Sequence changes in a minibinder for dynein light chain

The target is a dynein light chain from fungi of the subclass Dothideomycetidae. Its binding site consists of an exposed β-strand edge, the adjoining sheet surface and a flanking helix.

Target sequence: MAELEKDIKEKLEPQVKSVDMSEDMQQEAIEVAQEAMDKYNIEKEIAHHIKRTFDERKGATWHCIVGRNFGSFVTHETKHFIYFYLGHCAILLFKTQ

Starting binder, 63 residues: QSLADAEAFIDLLLEDHPEEKYDIRRTRFIEGGEFYVAVQVRSKGPGPHPTYFEITFLVDLNQ

Here is the predicted structure of the unmutated complex.
Amino acid sequence: MAELEKDIKEKLEPQVKSVDMSEDMQQEAIEVAQEAMDKYNIEKEIAHHIKRTFDERKGATWHCIVGRNFGSFVTHETKHFIYFYLGHCAILLFKTQ
Amino acid sequence: QSLADAEAFIDLLLEDHPEEKYDIRRTRFIEGGEFYVAVQVRSKGPGPHPTYFEITFLVDLNQ
């Protein structure tokens, strides 16, 4: 009980900025990103974890960028794009082909 | 973000983009007094759904 309550720390709330993705997949992207940020401190490792998880679960090829200061121009597979913030990190996740 | 960090990010991003299948361009440039590194990825071949994306990172050379 006490251990579980400590393990349920306040999660970073997502701020979805742009999305073309089913609601279930959107929730999964947020949860995997939260898991990645708990597990890793380095932006490239966070992004790589999210990308590999989505490749394995949803098929290739996914791309993930994590950072504070990046611009992007992407073409993506329809219904396979999300851009959101967790804390001070911007997270871009999209599938091509 | 440091230059080394941005370049290492791009290295890892490109792991699944072999040059046999993708045209990859990496650039460094100054615009508006700020330093940037960018990567452009474009799929090769005449397919109906070409992959194209470009990511640009703002870099602080003092880090």

In the starting design, the binder's third strand pairs with the target backbone at N69, G71, F73 and T75, while its first helix lies against the target helix bearing K44, H48 and K51. All structures and effects on binding described here come from computation rather than experiment. Each design is built on and compared with the reference, the best design up to that point.

1. F53→Y improves predicted binding. On the binder's third strand, tyrosine rests against target H63, V74 and F94, just as phenylalanine does. Its hydroxyl may suit a mostly nonpolar patch bordered by histidine, although no new hydrogen bond appears. The change is carried forward.

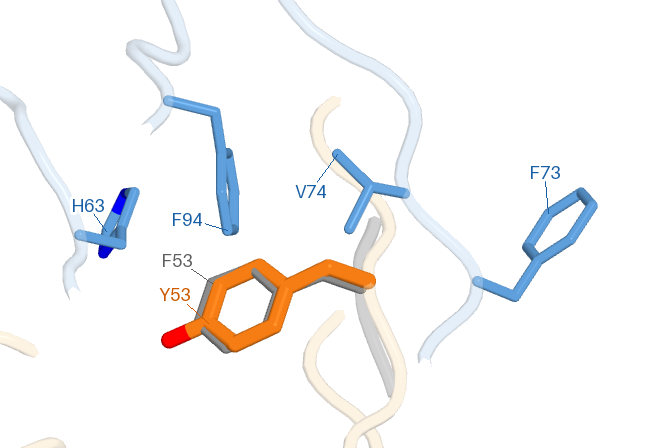
Binder change F53→Y, with the old side chain in gray, the new one in orange and target H63, F73, V74 and F94 in blue. Each close-up shows one of several predicted models, with close polar atoms joined by dashes; the description keeps to bonds found in a majority of the models.

2. With H17→T, predicted binding is improved. This loop position gives up its contact with target H63, while binder E15 comes to lie against target H48 and hydrogen-bonds to it. The smaller residue may let the neighboring helix settle more favorably. This design becomes the reference.

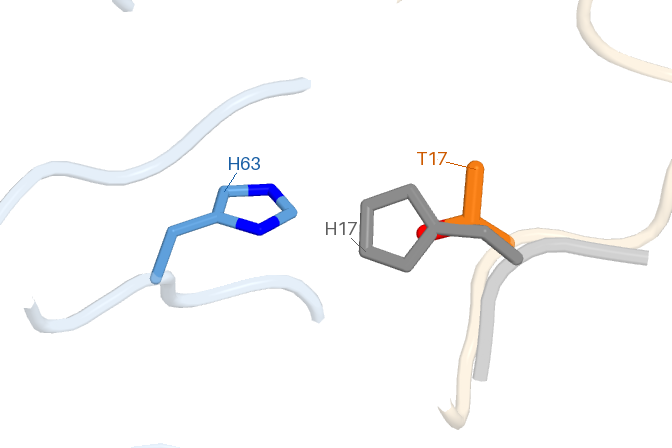
Binder change H17→T beside target H63.

3. A8→G reduces predicted binding. Both residues only graze target K44 from the first helix, but binder E15 no longer rests against target H48. Glycine's flexibility plausibly destabilizes the helix, and alanine stays.

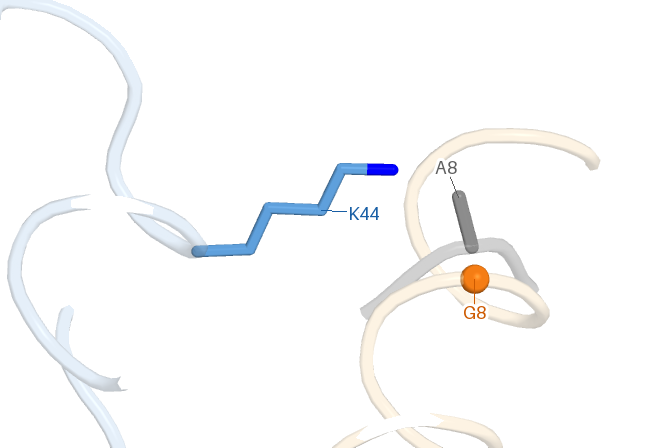
Binder change A8→G beside target K44.

4. After Y53→H, predicted binding is greatly reduced. The strand residue still meets target H63, V74 and F94, while binder E15 loses its packing against target H48. The more polar imidazole is probably a poor partner for the valine and phenylalanine. The reference keeps tyrosine.

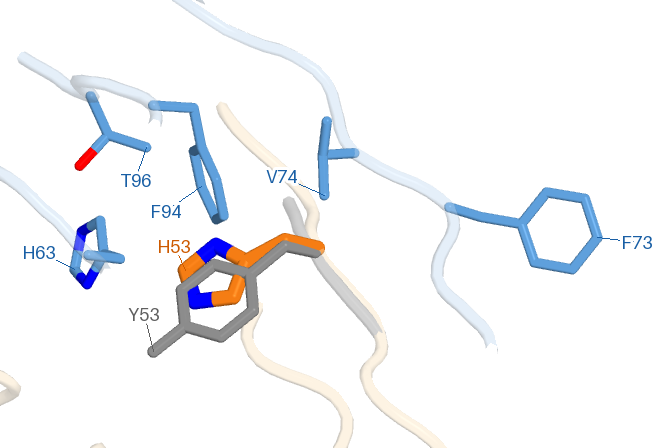
Binder change Y53→H with target H63, F73, V74, F94 and T96.

5. T56→I leaves predicted binding essentially unchanged. The strand's hydrogen bond to target G71 involves only backbone atoms and survives this exchange of β-branched residues. Binder Y53 gains contact with target T96, while binder E15 eases away from target H48. The change is not kept.

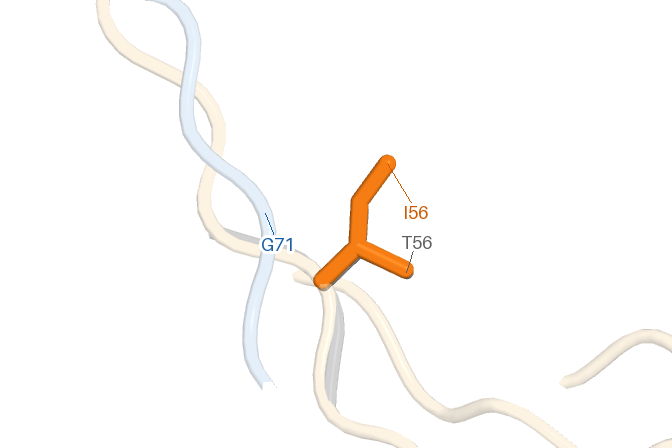
Binder change T56→I beside target G71.

6. For E54→N, predicted binding is reduced. Backbone pairing with target F73 persists, and binder E15 again loosens from target H48. That loss also accompanies the neutral T56→I, so it explains little. The missing charge or asparagine's low strand propensity may matter, and glutamate stays.

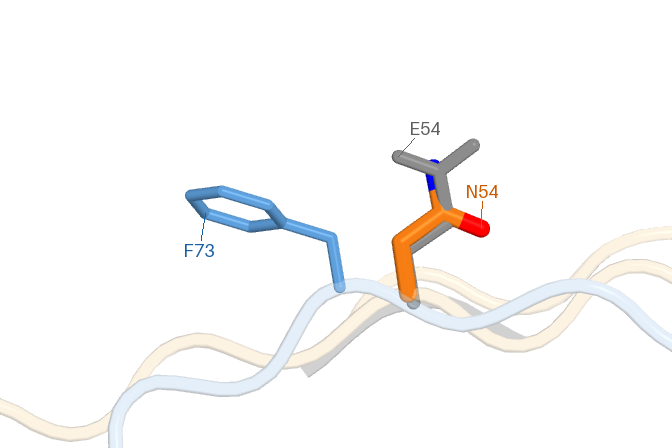
Binder change E54→N beside target F73.

7. Y22→T also reduces predicted binding. A glancing contact between the binder's first strand and target Q97 disappears, as does the packing of binder E15 against target H48. These small losses offer no clear explanation, though the ring may support the binder's own fold. The reference stands.

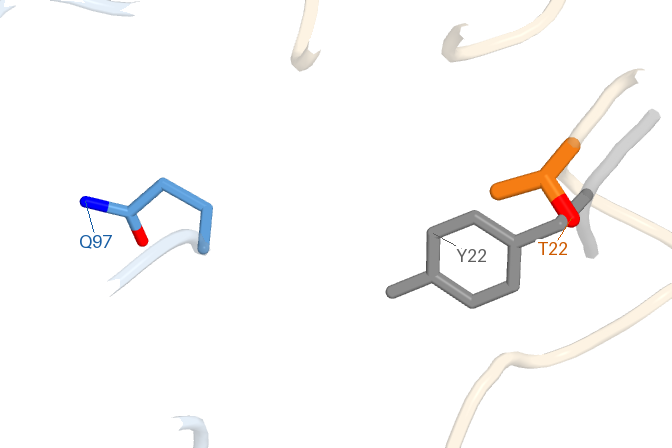
Binder change Y22→T beside target Q97.

8. With F9→I + H49→R, predicted binding is greatly reduced. In the binder helix, F9 spans target E43, K44, A47 and I65, whereas isoleucine reaches only I65. Loop residue 49 stops brushing target Q97, and binder E15 loses its contacts with target H48 and its salt bridge to target R52. New contacts from binder Q1, L12 and L13 apparently cannot compensate. Neither change can be blamed alone, and neither is kept.

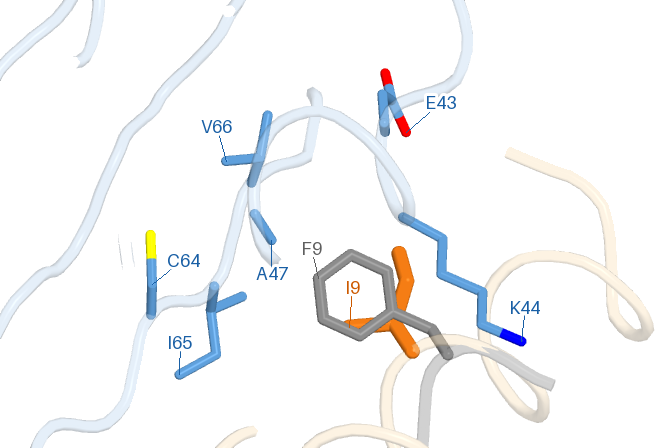
Binder change F9→I with target E43, K44, A47 and I65.

9. F9→Q + Y53→I improves predicted binding. From the helix, glutamine keeps contact with target K44 and trades the ring's other contacts for a hydrogen bond to the backbone of target V66. On the strand, isoleucine retains target H63, V74 and F94. Binder Q1 gains hydrogen bonds to target E43 and V66. The new bonds may outweigh the contacts lost by binder L12 and E15 and the approach of binder D5 to the like-charged target E43. The two contributions cannot be separated, and both changes enter the reference.

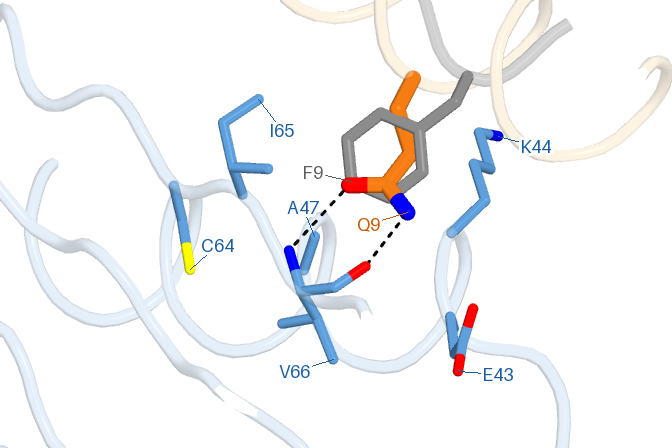
Binder change F9→Q with target E43, K44, A47, I65 and V66.

10. After G47→V, predicted binding is about the same. Neither residue makes a lasting contact with the target from this loop, which may explain the tolerance, although binder L13 slips off target H63. Glycine stays.

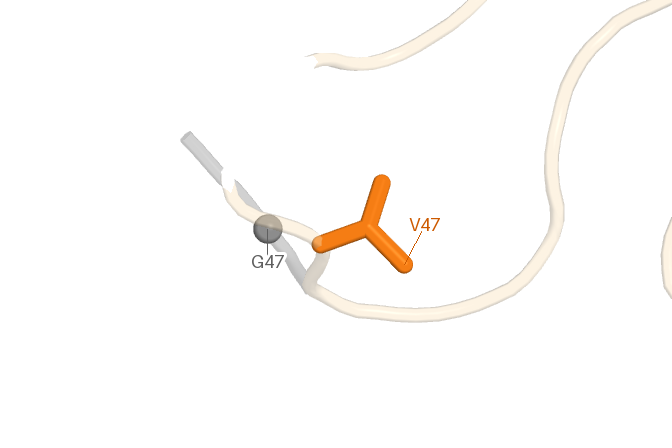
Binder change G47→V, with no target residue near enough to be drawn.

11. L13→A reduces predicted binding. Leucine extends from the binder helix to lie against target H63, which alanine scarcely reaches. The loss of nonpolar bulk probably leaves this region less well filled, and leucine is retained.

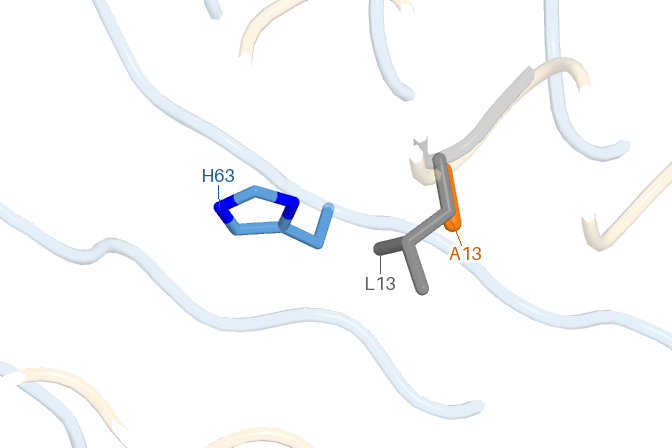
Binder change L13→A beside target H63.

12. For D16→I + I55→F, predicted binding is reduced. Isoleucine on the helix removes a likely repulsion from target D55 but sacrifices the salt bridge to target K51. Phenylalanine on the strand keeps target I65 and S72 and also reaches L92 and F94. Binder L12 gains target K44, while binder L13 loses target H63. The cost could lie in the missing charge pair or in crowding by the ring, and both changes are dropped.

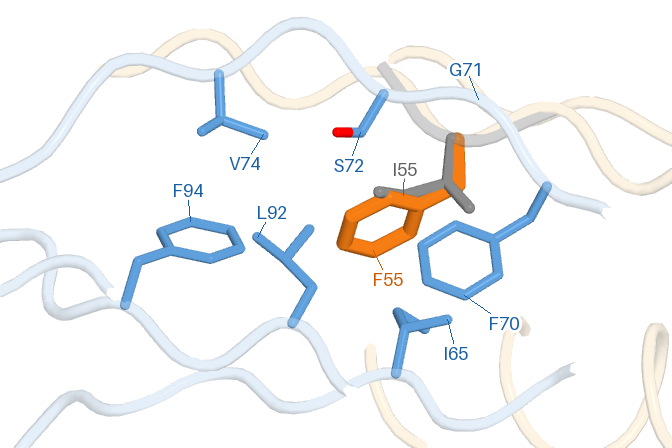
Binder change I55→F with target I65, S72, L92 and F94.

13. L13→V + Y52→E leaves predicted binding about unchanged. Valine on the helix only skims target H63 and I65. Glutamate on the strand lies against target T75 instead of F73, and the hydrogen bonds from its backbone to T75 remain. Preserved strand pairing and a still nonpolar residue 13 may account for the tolerance. The reference stands.

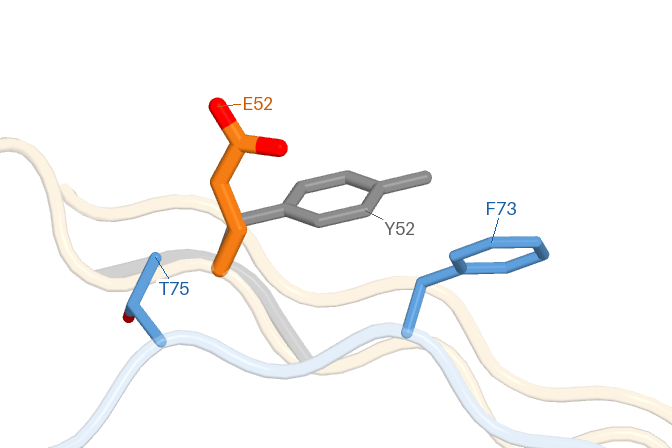
Binder change Y52→E with target F73 and T75.

14. With Q1→E, predicted binding is effectively unchanged. The binder's N-terminal residue exchanges hydrogen bonds to target E43 and V66 for bonds to the target backbone at R68 and N69, plus contact with G67. It also places a negative charge near target E43. Gains and losses appear to balance, and glutamine stays.

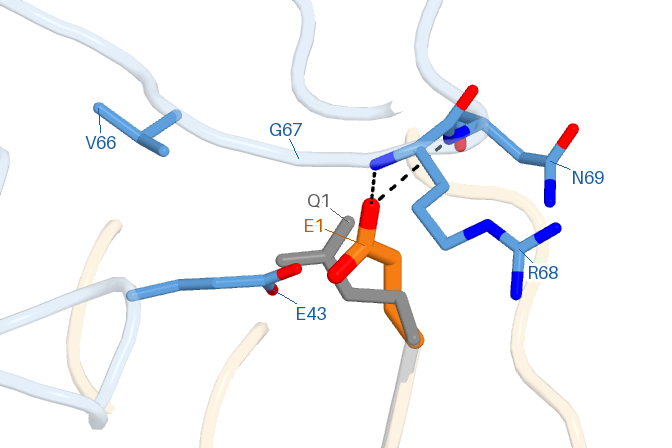
Binder change Q1→E with target E43, V66, G67, R68 and N69.

15. L13→K greatly reduces predicted binding. A hydrogen bond to target H63 replaces leucine's nonpolar contact, but probably cannot repay the cost of partly burying a charge beneath the binder helix. Binder Q1 also loses its bond to target V66, and binder D16 shifts away from target D55 and T61. The reference keeps leucine.

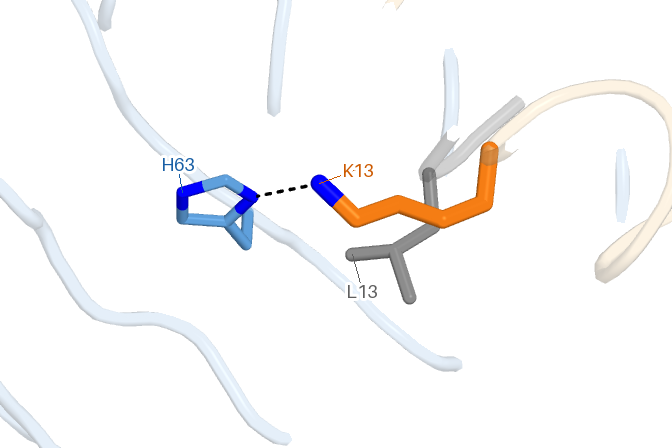
Binder change L13→K beside target H63.

16. After Q9→F + E54→Y, predicted binding is roughly unchanged. The ring again spans target E43, K44, A47 and I65, and binder L12, L13 and E15 gain contacts, while the hydrogen bonds from binder Q1 and Q9 disappear. Tyrosine preserves the strand's pairing with target F73. Packing may substitute for hydrogen bonding along the helix, though either change could mask the other. Neither is carried forward.

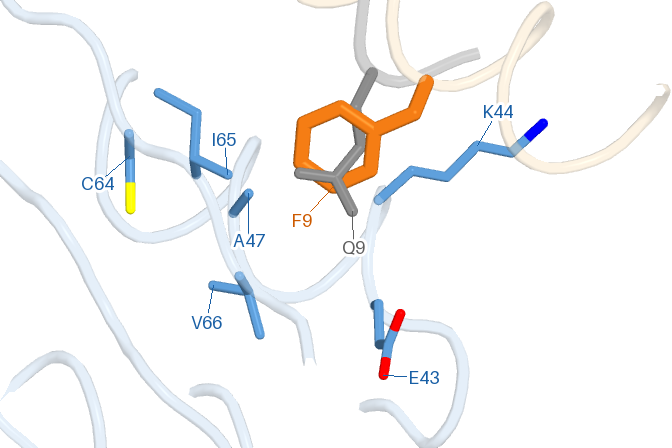
Binder change Q9→F with target E43, K44, A47, I65 and V66.

The best design overall is design 9. It differs from the start by F9→Q + H17→T + F53→I, and its predicted binding is greatly improved, with a confidently modelled interface.

Final binder: QSLADAEAQIDLLLEDTPEEKYDIRRTRFIEGGEFYVAVQVRSKGPGPHPTYIEITFLVDLNQ

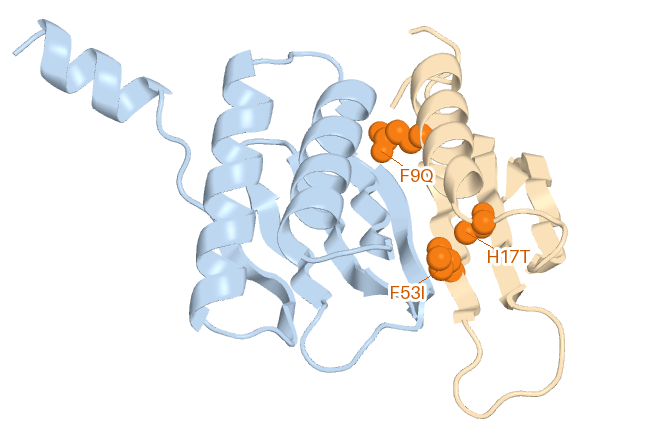
The final complex, with the target in pale blue, the binder in pale orange and side chains that differ from the start as orange spheres.

The predictions favor a binder whose residues 52, 54, 56 and 58 pair through their backbone with the target's edge strand, while hydrophobic side chains at 53, 55 and 57 cover target V74, F94, I65 and F70. Binder position 53 does better with tyrosine than phenylalanine, and accepts isoleucine alongside Q9. Along the binder helix, the favored arrangement has alanine at 8, glutamine or phenylalanine at 9 depending on accompanying changes, leucines at 12 and 13 against target H48 and H63 respectively, and aspartate at 16 facing target K51, followed by threonine at 17.

The predictions disfavor histidine at binder position 53 and lysine at 13 most strongly among the single changes, followed by glycine at 8, alanine at 13, threonine at 22 and asparagine at 54. F9→I + H49→R and D16→I + I55→F are disfavored as pairs.